Designing a minibinder against a rubrerythrin domain

The binder covered a mostly helical surface on the target, a rubrerythrin diiron-binding domain-containing protein from Spirochaetota. One stretch of helix offered alanines, glycines and methionines, with a serine at one end and a lysine at the other. A neighboring stretch added valine, arginine and glutamate. Every structure and outcome here came from computer prediction, and none was measured in an experiment.

Target sequence: MDATTFAAALDLALGREKAAVAFYRELSAMASFAAQKSTLAEFMAMEEGHVAMISGMKAKGSVALSPTVAVDLGLAARMDAEERPTAGMTFQDILVAAIKKEERSGVLYERLAEAASQPGLKSVFERLVAEESRHKRYFEDLYESEISKDN

Starting minibinder, 92 residues: NLYAILDRIIKEKIPGFEAKDEKVALIIIAFYLAMMKYKKGEVKTIEEMADVIIDYVKGDPVILPDSESDEVADKLKEVIKEVITEMLEAEQ

Modelled complex:
């Protein structure tokens, strides 16, 4: 299994959060997502908050974990899929990509929570897992609504 | 930077409410949410913005446990309003 340091896992999370901000910005600009614009703005603001939070913790050097504590990235390490909408993607394709993105972020934060030595820091990452799960359900509900139109 | 501002002000104003990274981390996220709502016109005053932030962190058993009464929440809210004021003045 791919193991990495807590610091390296946090760097991966930061990169994923920056990509998520860009992803939601692109979706918000698409005509096909006009009805979801308000919710996407909220999701984007939360992901921007995650970027600021992780960057701040790194700058202070305040995340304390033993160098010997490994974070098992598991499937998160092997599922570095495209996180931008691409030409030719349907509305449904974009929803599936969004669902996968939220799931991968949730797994990464679960692993960071498991590795965190301080109860407070563990609670922060558990809170982020819950937030990513809420985002995932939003896109899942949209997907289910979309496919029911063809029934 | 918002992280450094919050860390400084919390340490100065609420000594019993330690400036641990977990408390600042969640407050930072809540600041971005509050600013988004302000820009959209969903909230219009510093008081309302502070309420969004307090509501986001209130009820977390580690960050703001139930035993840390309305008094601690009120003190934190006043600190948050000060930070919002400082941030808005910096933006002109």
């Amino acid at each position: 299994m791919d193991a990495t340091t807590f610091a390296a896992a946090l760097d991966l999370a930061l990169g994923r959060e920056k990509a998520a901000v860009a992803f939601y910005r692109e979706l918000s600009a698409m005509a096909s997502f006009a009805a979801q614009k308000s919710t996407l703005a909220e999701f984007m603001a939360m992901e921007e908050g995650h970027v600021a939070m992780i960057s701040g913790m790194k700058a202070k050097g305040s995340v304390a974990l033993s160098p010997t504590v490994a974070v098992d990235l598991g499937l998160a390490a092997r599922m570095d899929a495209e996180e931008r909408p691409t030409a030719g993607m349907t509305f449904q394709d974009i929803l599936v990509a969004a669902i996968k993105k939220e799931e991968r972020s949730g797994v990464l934060y679960e692993r960071l929570a498991e590795a965190a030595s301080q109860p407070g820091l563990k609670s922060v990452f558990e809170r982020l897992v819950a937030e990513e799960s809420r985002h995932k359900r939003y896109f899942e509900d949209l997907y289910e609504s979309e496919i029911s139109k063809d029934n | 930077n918002l992280y450094a501002i919050l860390d400084r002000i919390i340490k100065e104003k609420i000594p019993g409410f330690e400036a641990k990274d977990e408390k600042v981390a969640l407050i930072i996220i809540a600041f971005y949410l509050a600013m988004m709502k302000y820009k959209k016109g969903e909230v219009k005053t510093i008081e309302e913005m502070a309420d969004v932030i307090i509501d986001y962190v209130k009820g977390d058993p580690v960050i703001l446990p139930d035993s840390e009464s309305d008094e601690v929440a009120d003190k934190l809210k006043e600190v948050i309003k000060e930070v919002i004021t400082e941030m808005l003045e910096a933006e002109q």

The binder's second helix supplied the middle of the interface, laying A25, I28, I29 and Y32 over the target between E48 and M53. Binder D7 and D21 paired with target K60 on one flank, while binder Y56 and D60 met target R127 on the other. Each mutant was made from the best design so far and compared with it.

The first mutant, D60→Y, replaced a loop aspartate that formed a salt bridge with target R127. It ranked lower and was set aside. The tyrosine lay against R127 and hydrogen-bonded to it, but a neutral ring probably could not make up for the lost charge pair.

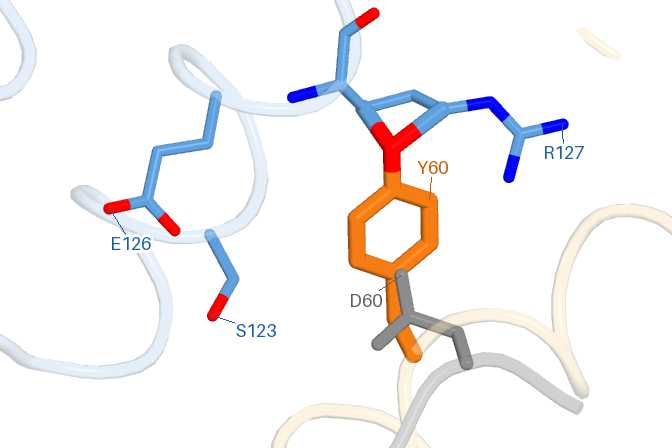
D60→Y near target S123, E126 and R127, with the old side chain gray, the new one orange and target residues blue. Only one of the repeated predictions is pictured each time, with dashes for its possible hydrogen bonds; the text follows the consensus of the predictions, so the two can differ.

In I29→L + Y32→G + Y56→D, the isoleucine had rested on target G49, H50 and M53, and Y32 on target E48, G49 and A52. Y56 had touched target M46 and R127, with hydrogen bonds to the R127 backbone and to E131. Predicted binding was greatly reduced, and no reliable complex emerged. Losing two aromatic rings plausibly removed much of the packing, and glycine also tends to destabilize helices.

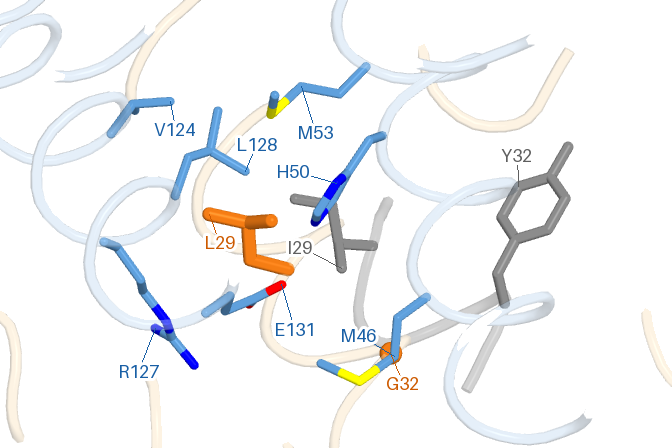
I29→L and Y32→G, with target M46, H50, M53 and R127.

M36→S shortened a second-helix methionine that lay across target A41, E42 and A45. This mutant ranked higher and became the best design so far. The serine only grazed those residues, suggesting that bulk was unhelpful beside this partly acidic patch. Binder K11 now approached the like-charged target K60, but it had also done so with D60→Y, so that contact did not distinguish the outcomes.

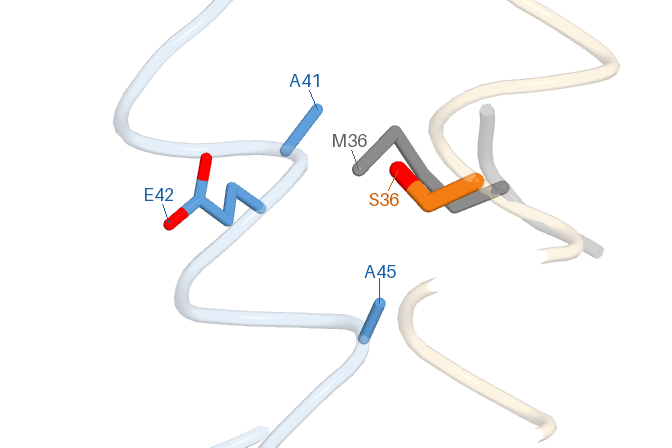
M36→S beside target A41, E42 and A45.

Next came Y3→T + D7→N + I63→F. In the first helix, Y3 had covered target G56 and K60, and D7 had formed a salt bridge with that lysine, while loop residue I63 had touched target S123. The mutant ranked far lower and could not be placed with confidence. Removing both a ring and a negative charge around target K60 may have loosened that flank, though the larger loop residue could also have contributed.

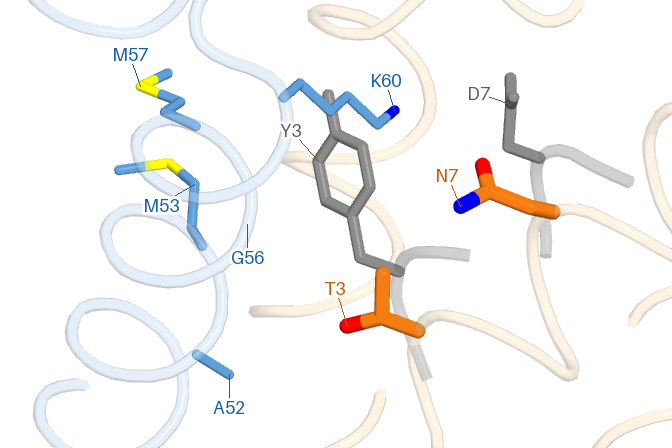
Y3→T and D7→N near target G56, M57 and K60.

Y3→R + K37→Y + Y56→Q changed the tyrosine over target G56 and K60, a lysine that scarcely reached target E42, and the tyrosine bonded to target R127 and E131. A large reduction in predicted binding followed, leaving the binder's position uncertain. Arginine may have been repelled by target K60, and glutamine may have lacked the reach and flat face of Y56.

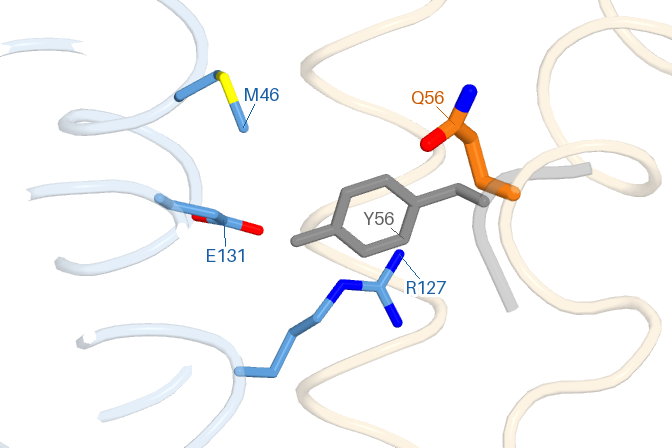
Y56→Q laid onto the earlier design's pose, with target M46, R127 and E131.

D21→Y + E22→Y exchanged two acids near the start of the second helix. D21 had made a salt bridge to target K60 and a hydrogen bond to target S62, and E22 had leaned on target G120. The result ranked far lower, without a trustworthy arrangement of the chains. Loss of the charge pair and crowding by two rings were both plausible causes.

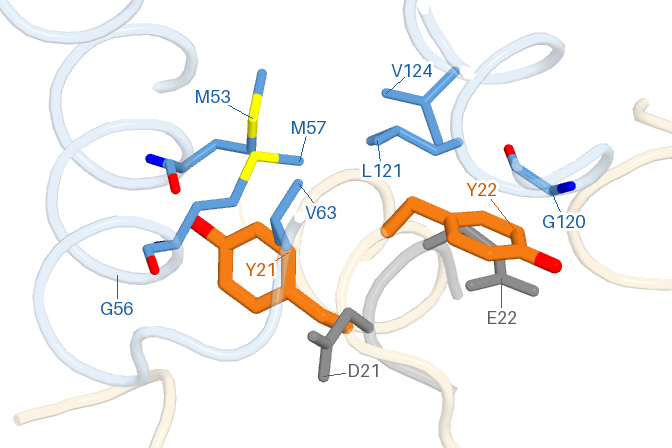
D21→Y and E22→Y laid onto the earlier design's pose, near target M57, G120 and V124.

In S36→R + E42→D, the serine had only brushed target A41, E42 and A45, and the binder's own E42, in a loop, had hardly touched target S38. Predicted binding was sharply reduced, and the new contacts could not be read reliably. A preference for a small residue at binder position 36 would fit methionine, serine and arginine alike, although the loop edit was not tested separately.

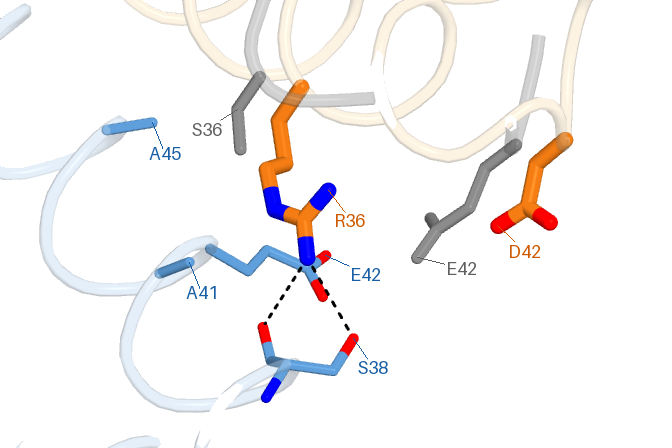
S36→R and E42→D, with target S38, A41, E42 and A45.

D21→L + L33→K + I63→L altered the aspartate that held target K60 and S62, a leucine against target E42, and the isoleucine against target S123. It ranked far lower and yielded no dependable complex. Like tyrosine, leucine could not keep the salt bridge at position 21. Any attraction between the new lysine and target E42 was apparently too little to compensate.

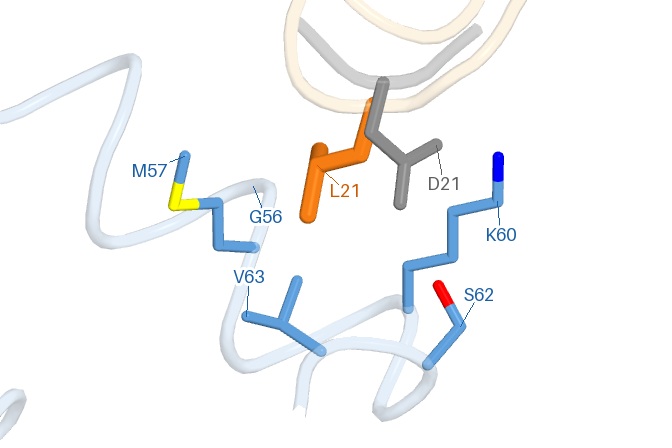
D21→L laid onto the earlier design's pose, beside target M57, K60 and S62.

D21→E + I29→Q + K40→I lengthened that same aspartate, replaced the isoleucine over target G49, H50 and M53, and removed a lysine hydrogen-bonded to target S38. Predicted binding was much reduced. E21 touched target S62 but made no salt bridge, and I40 scarcely met target S38. Q29 hydrogen-bonded to target H50, E131 and the M46 backbone. Elsewhere, binder Y56 lost its bond to the target R127 backbone, and binder V62 left target S123. The added hydrogen bonds probably failed to repay these losses and the cost of burying a polar group.

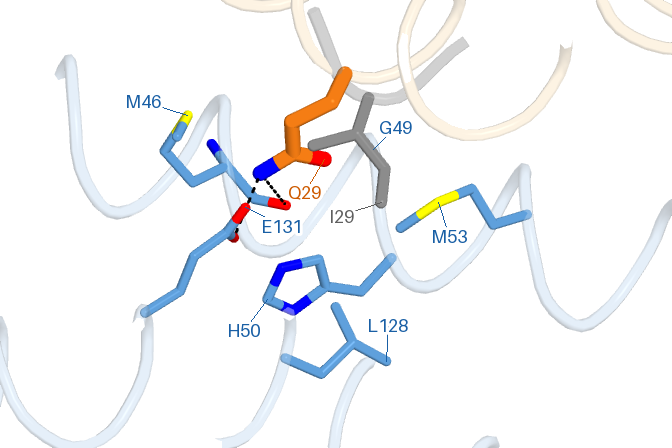
I29→Q among target M46, H50, M53 and E131.

With Y3→Q + L33→N + V62→L, the original side chains had contacted target G56 and K60, target E42, and target S123, respectively. This mutant ranked far lower, with no settled placement, so the M36→S design remained the best so far. Trading a ring and a leucine for polar amides likely weakened the packing, but the edits' effects could not be separated.

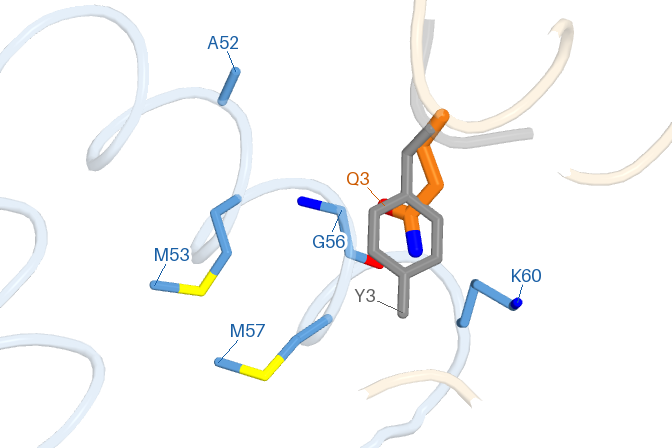
Y3→Q near target M53, G56 and K60.

I14→V + K40→R changed a loop isoleucine without lasting target contact and the lysine bonded to the side chain and backbone of target S38. Predicted binding improved, and both edits were carried forward. R40 kept a hydrogen bond to S38 and also lay against target A41, while binder L26 gained contact with target R127. Arginine may have suited this edge by combining hydrogen-bond donors with a broad packing surface, though the valine could have helped too.

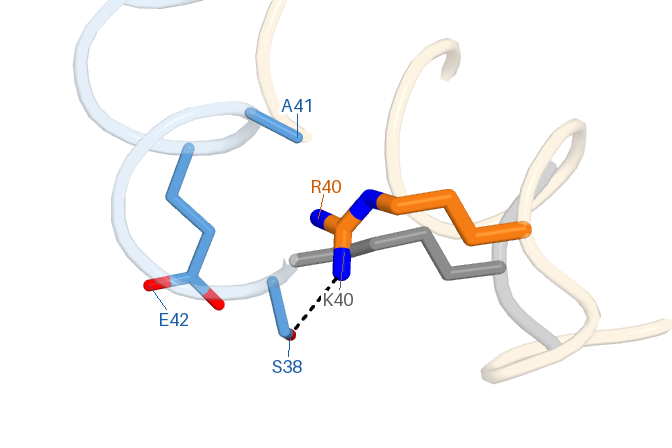
K40→R beside target S38, A41 and E42.

In Y3→W + A19→N + Y32→F, Y3 had covered target G56, M57 and K60, loop residue A19 had no steady partner, and Y32 had covered target E48, G49 and A52. The mutant ranked higher, and all three edits were kept. W3 retained the tyrosine's contacts and extended to target M53, while F32 kept the same partners. Binder Y56 added packing against target E131, and binder K11 was no longer close to target K60. The larger ring at position 3 plausibly covered the methionines better, and the hydroxyl at position 32 seemed dispensable, but no edit was isolated.

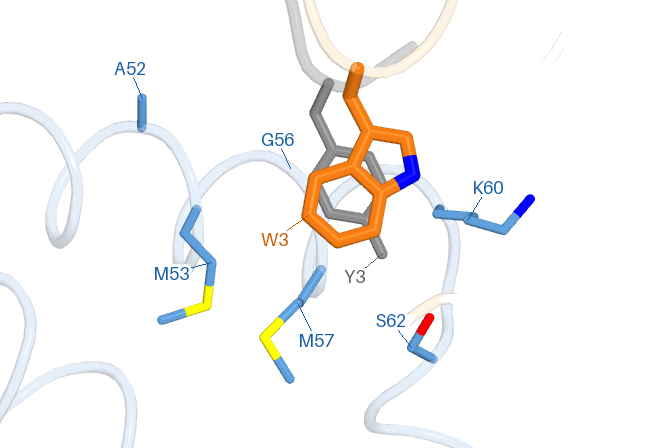
Y3→W with target M53, G56, M57 and K60.

I28→T + I63→V trimmed two isoleucines, one against target A52 and M53 and the other against target S123. Improved predicted binding made this the best design so far. T28 kept both partners, and binder V63 now rested on target G120. Binder L33 reached target M46, and binder V62 reached target P119. The smaller side chains may have let the surfaces settle together more closely.

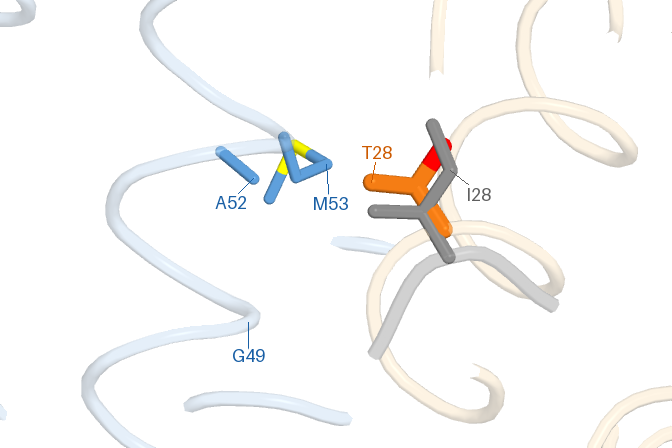
I28→T beside target G49, A52 and M53.

F17→L + V72→I + A73→L involved one loop residue and two in the fourth helix, none in steady contact with the target. The mutant ranked higher, and its edits were retained. The new residues made no steady contact either. Binder K20 came near the like-charged target K60, and binder E22 lost its packing against target L121. These contacts did not explain the gain.

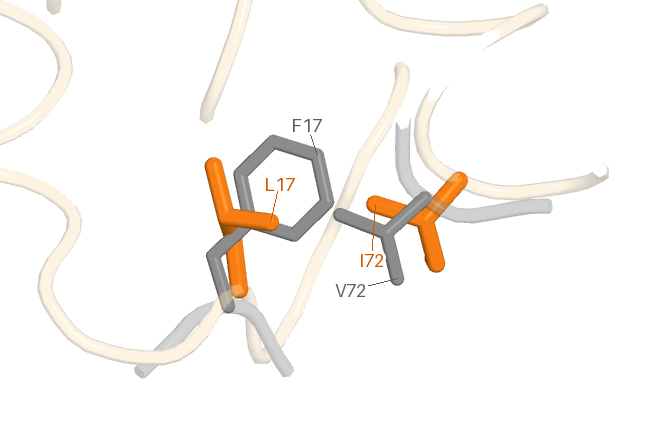
F17→L and V72→I, with no target residue close enough to draw.

L33→F put a ring in place of the leucine that touched target M46. Predicted binding was essentially unchanged, so leucine stayed. Phenylalanine met the same methionine, and its extra bulk apparently added little.

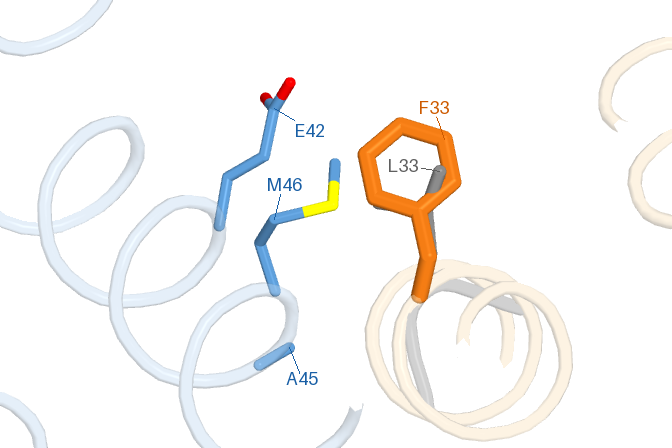
L33→F near target E42, A45 and M46.

The best design overall carried Y3→W + I14→V + F17→L + A19→N + I28→T + Y32→F + M36→S + K40→R + I63→V + V72→I + A73→L. It ranked far higher than the start, and its interface was predicted with confidence.

Final sequence: NLWAILDRIIKEKVPGLENKDEKVALITIAFFLAMSKYKRGEVKTIEEMADVIIDYVKGDPVVLPDSESDEILDKLKEVIKEVITEMLEAEQ

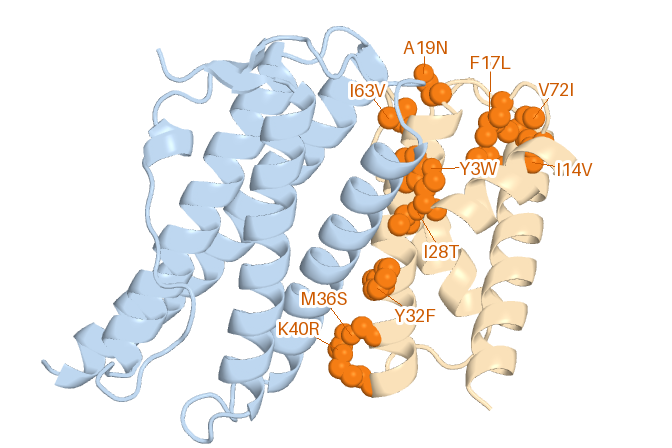
The whole final complex, with the target pale blue, the binder pale orange and side chains that differ from the start as orange spheres.

The predictions favored a binder that covered the target's glycines and methionines with nonpolar side chains: tryptophan at binder position 3, isoleucine at 29, an aromatic ring at 32, and leucine or phenylalanine at 33. Around this center, they favored aspartates at 7 and 21 for target K60, tyrosine at 56 for target R127 and E131, and arginine at 40 for target S38 and A41. Aspartate was preferred to tyrosine at 60, where it ended up hydrogen-bonded to target S123. Modest side chains suited positions 28, 36 and 63.

The predictions disfavored small or polar replacements for the rings at 3, 32 and 56, polar residues at 29 and 33, long side chains at 36, and every replacement tried for D21, even glutamate. Most of these preferences came from combined edits, so they were less certain for any single position than for the interface as a whole.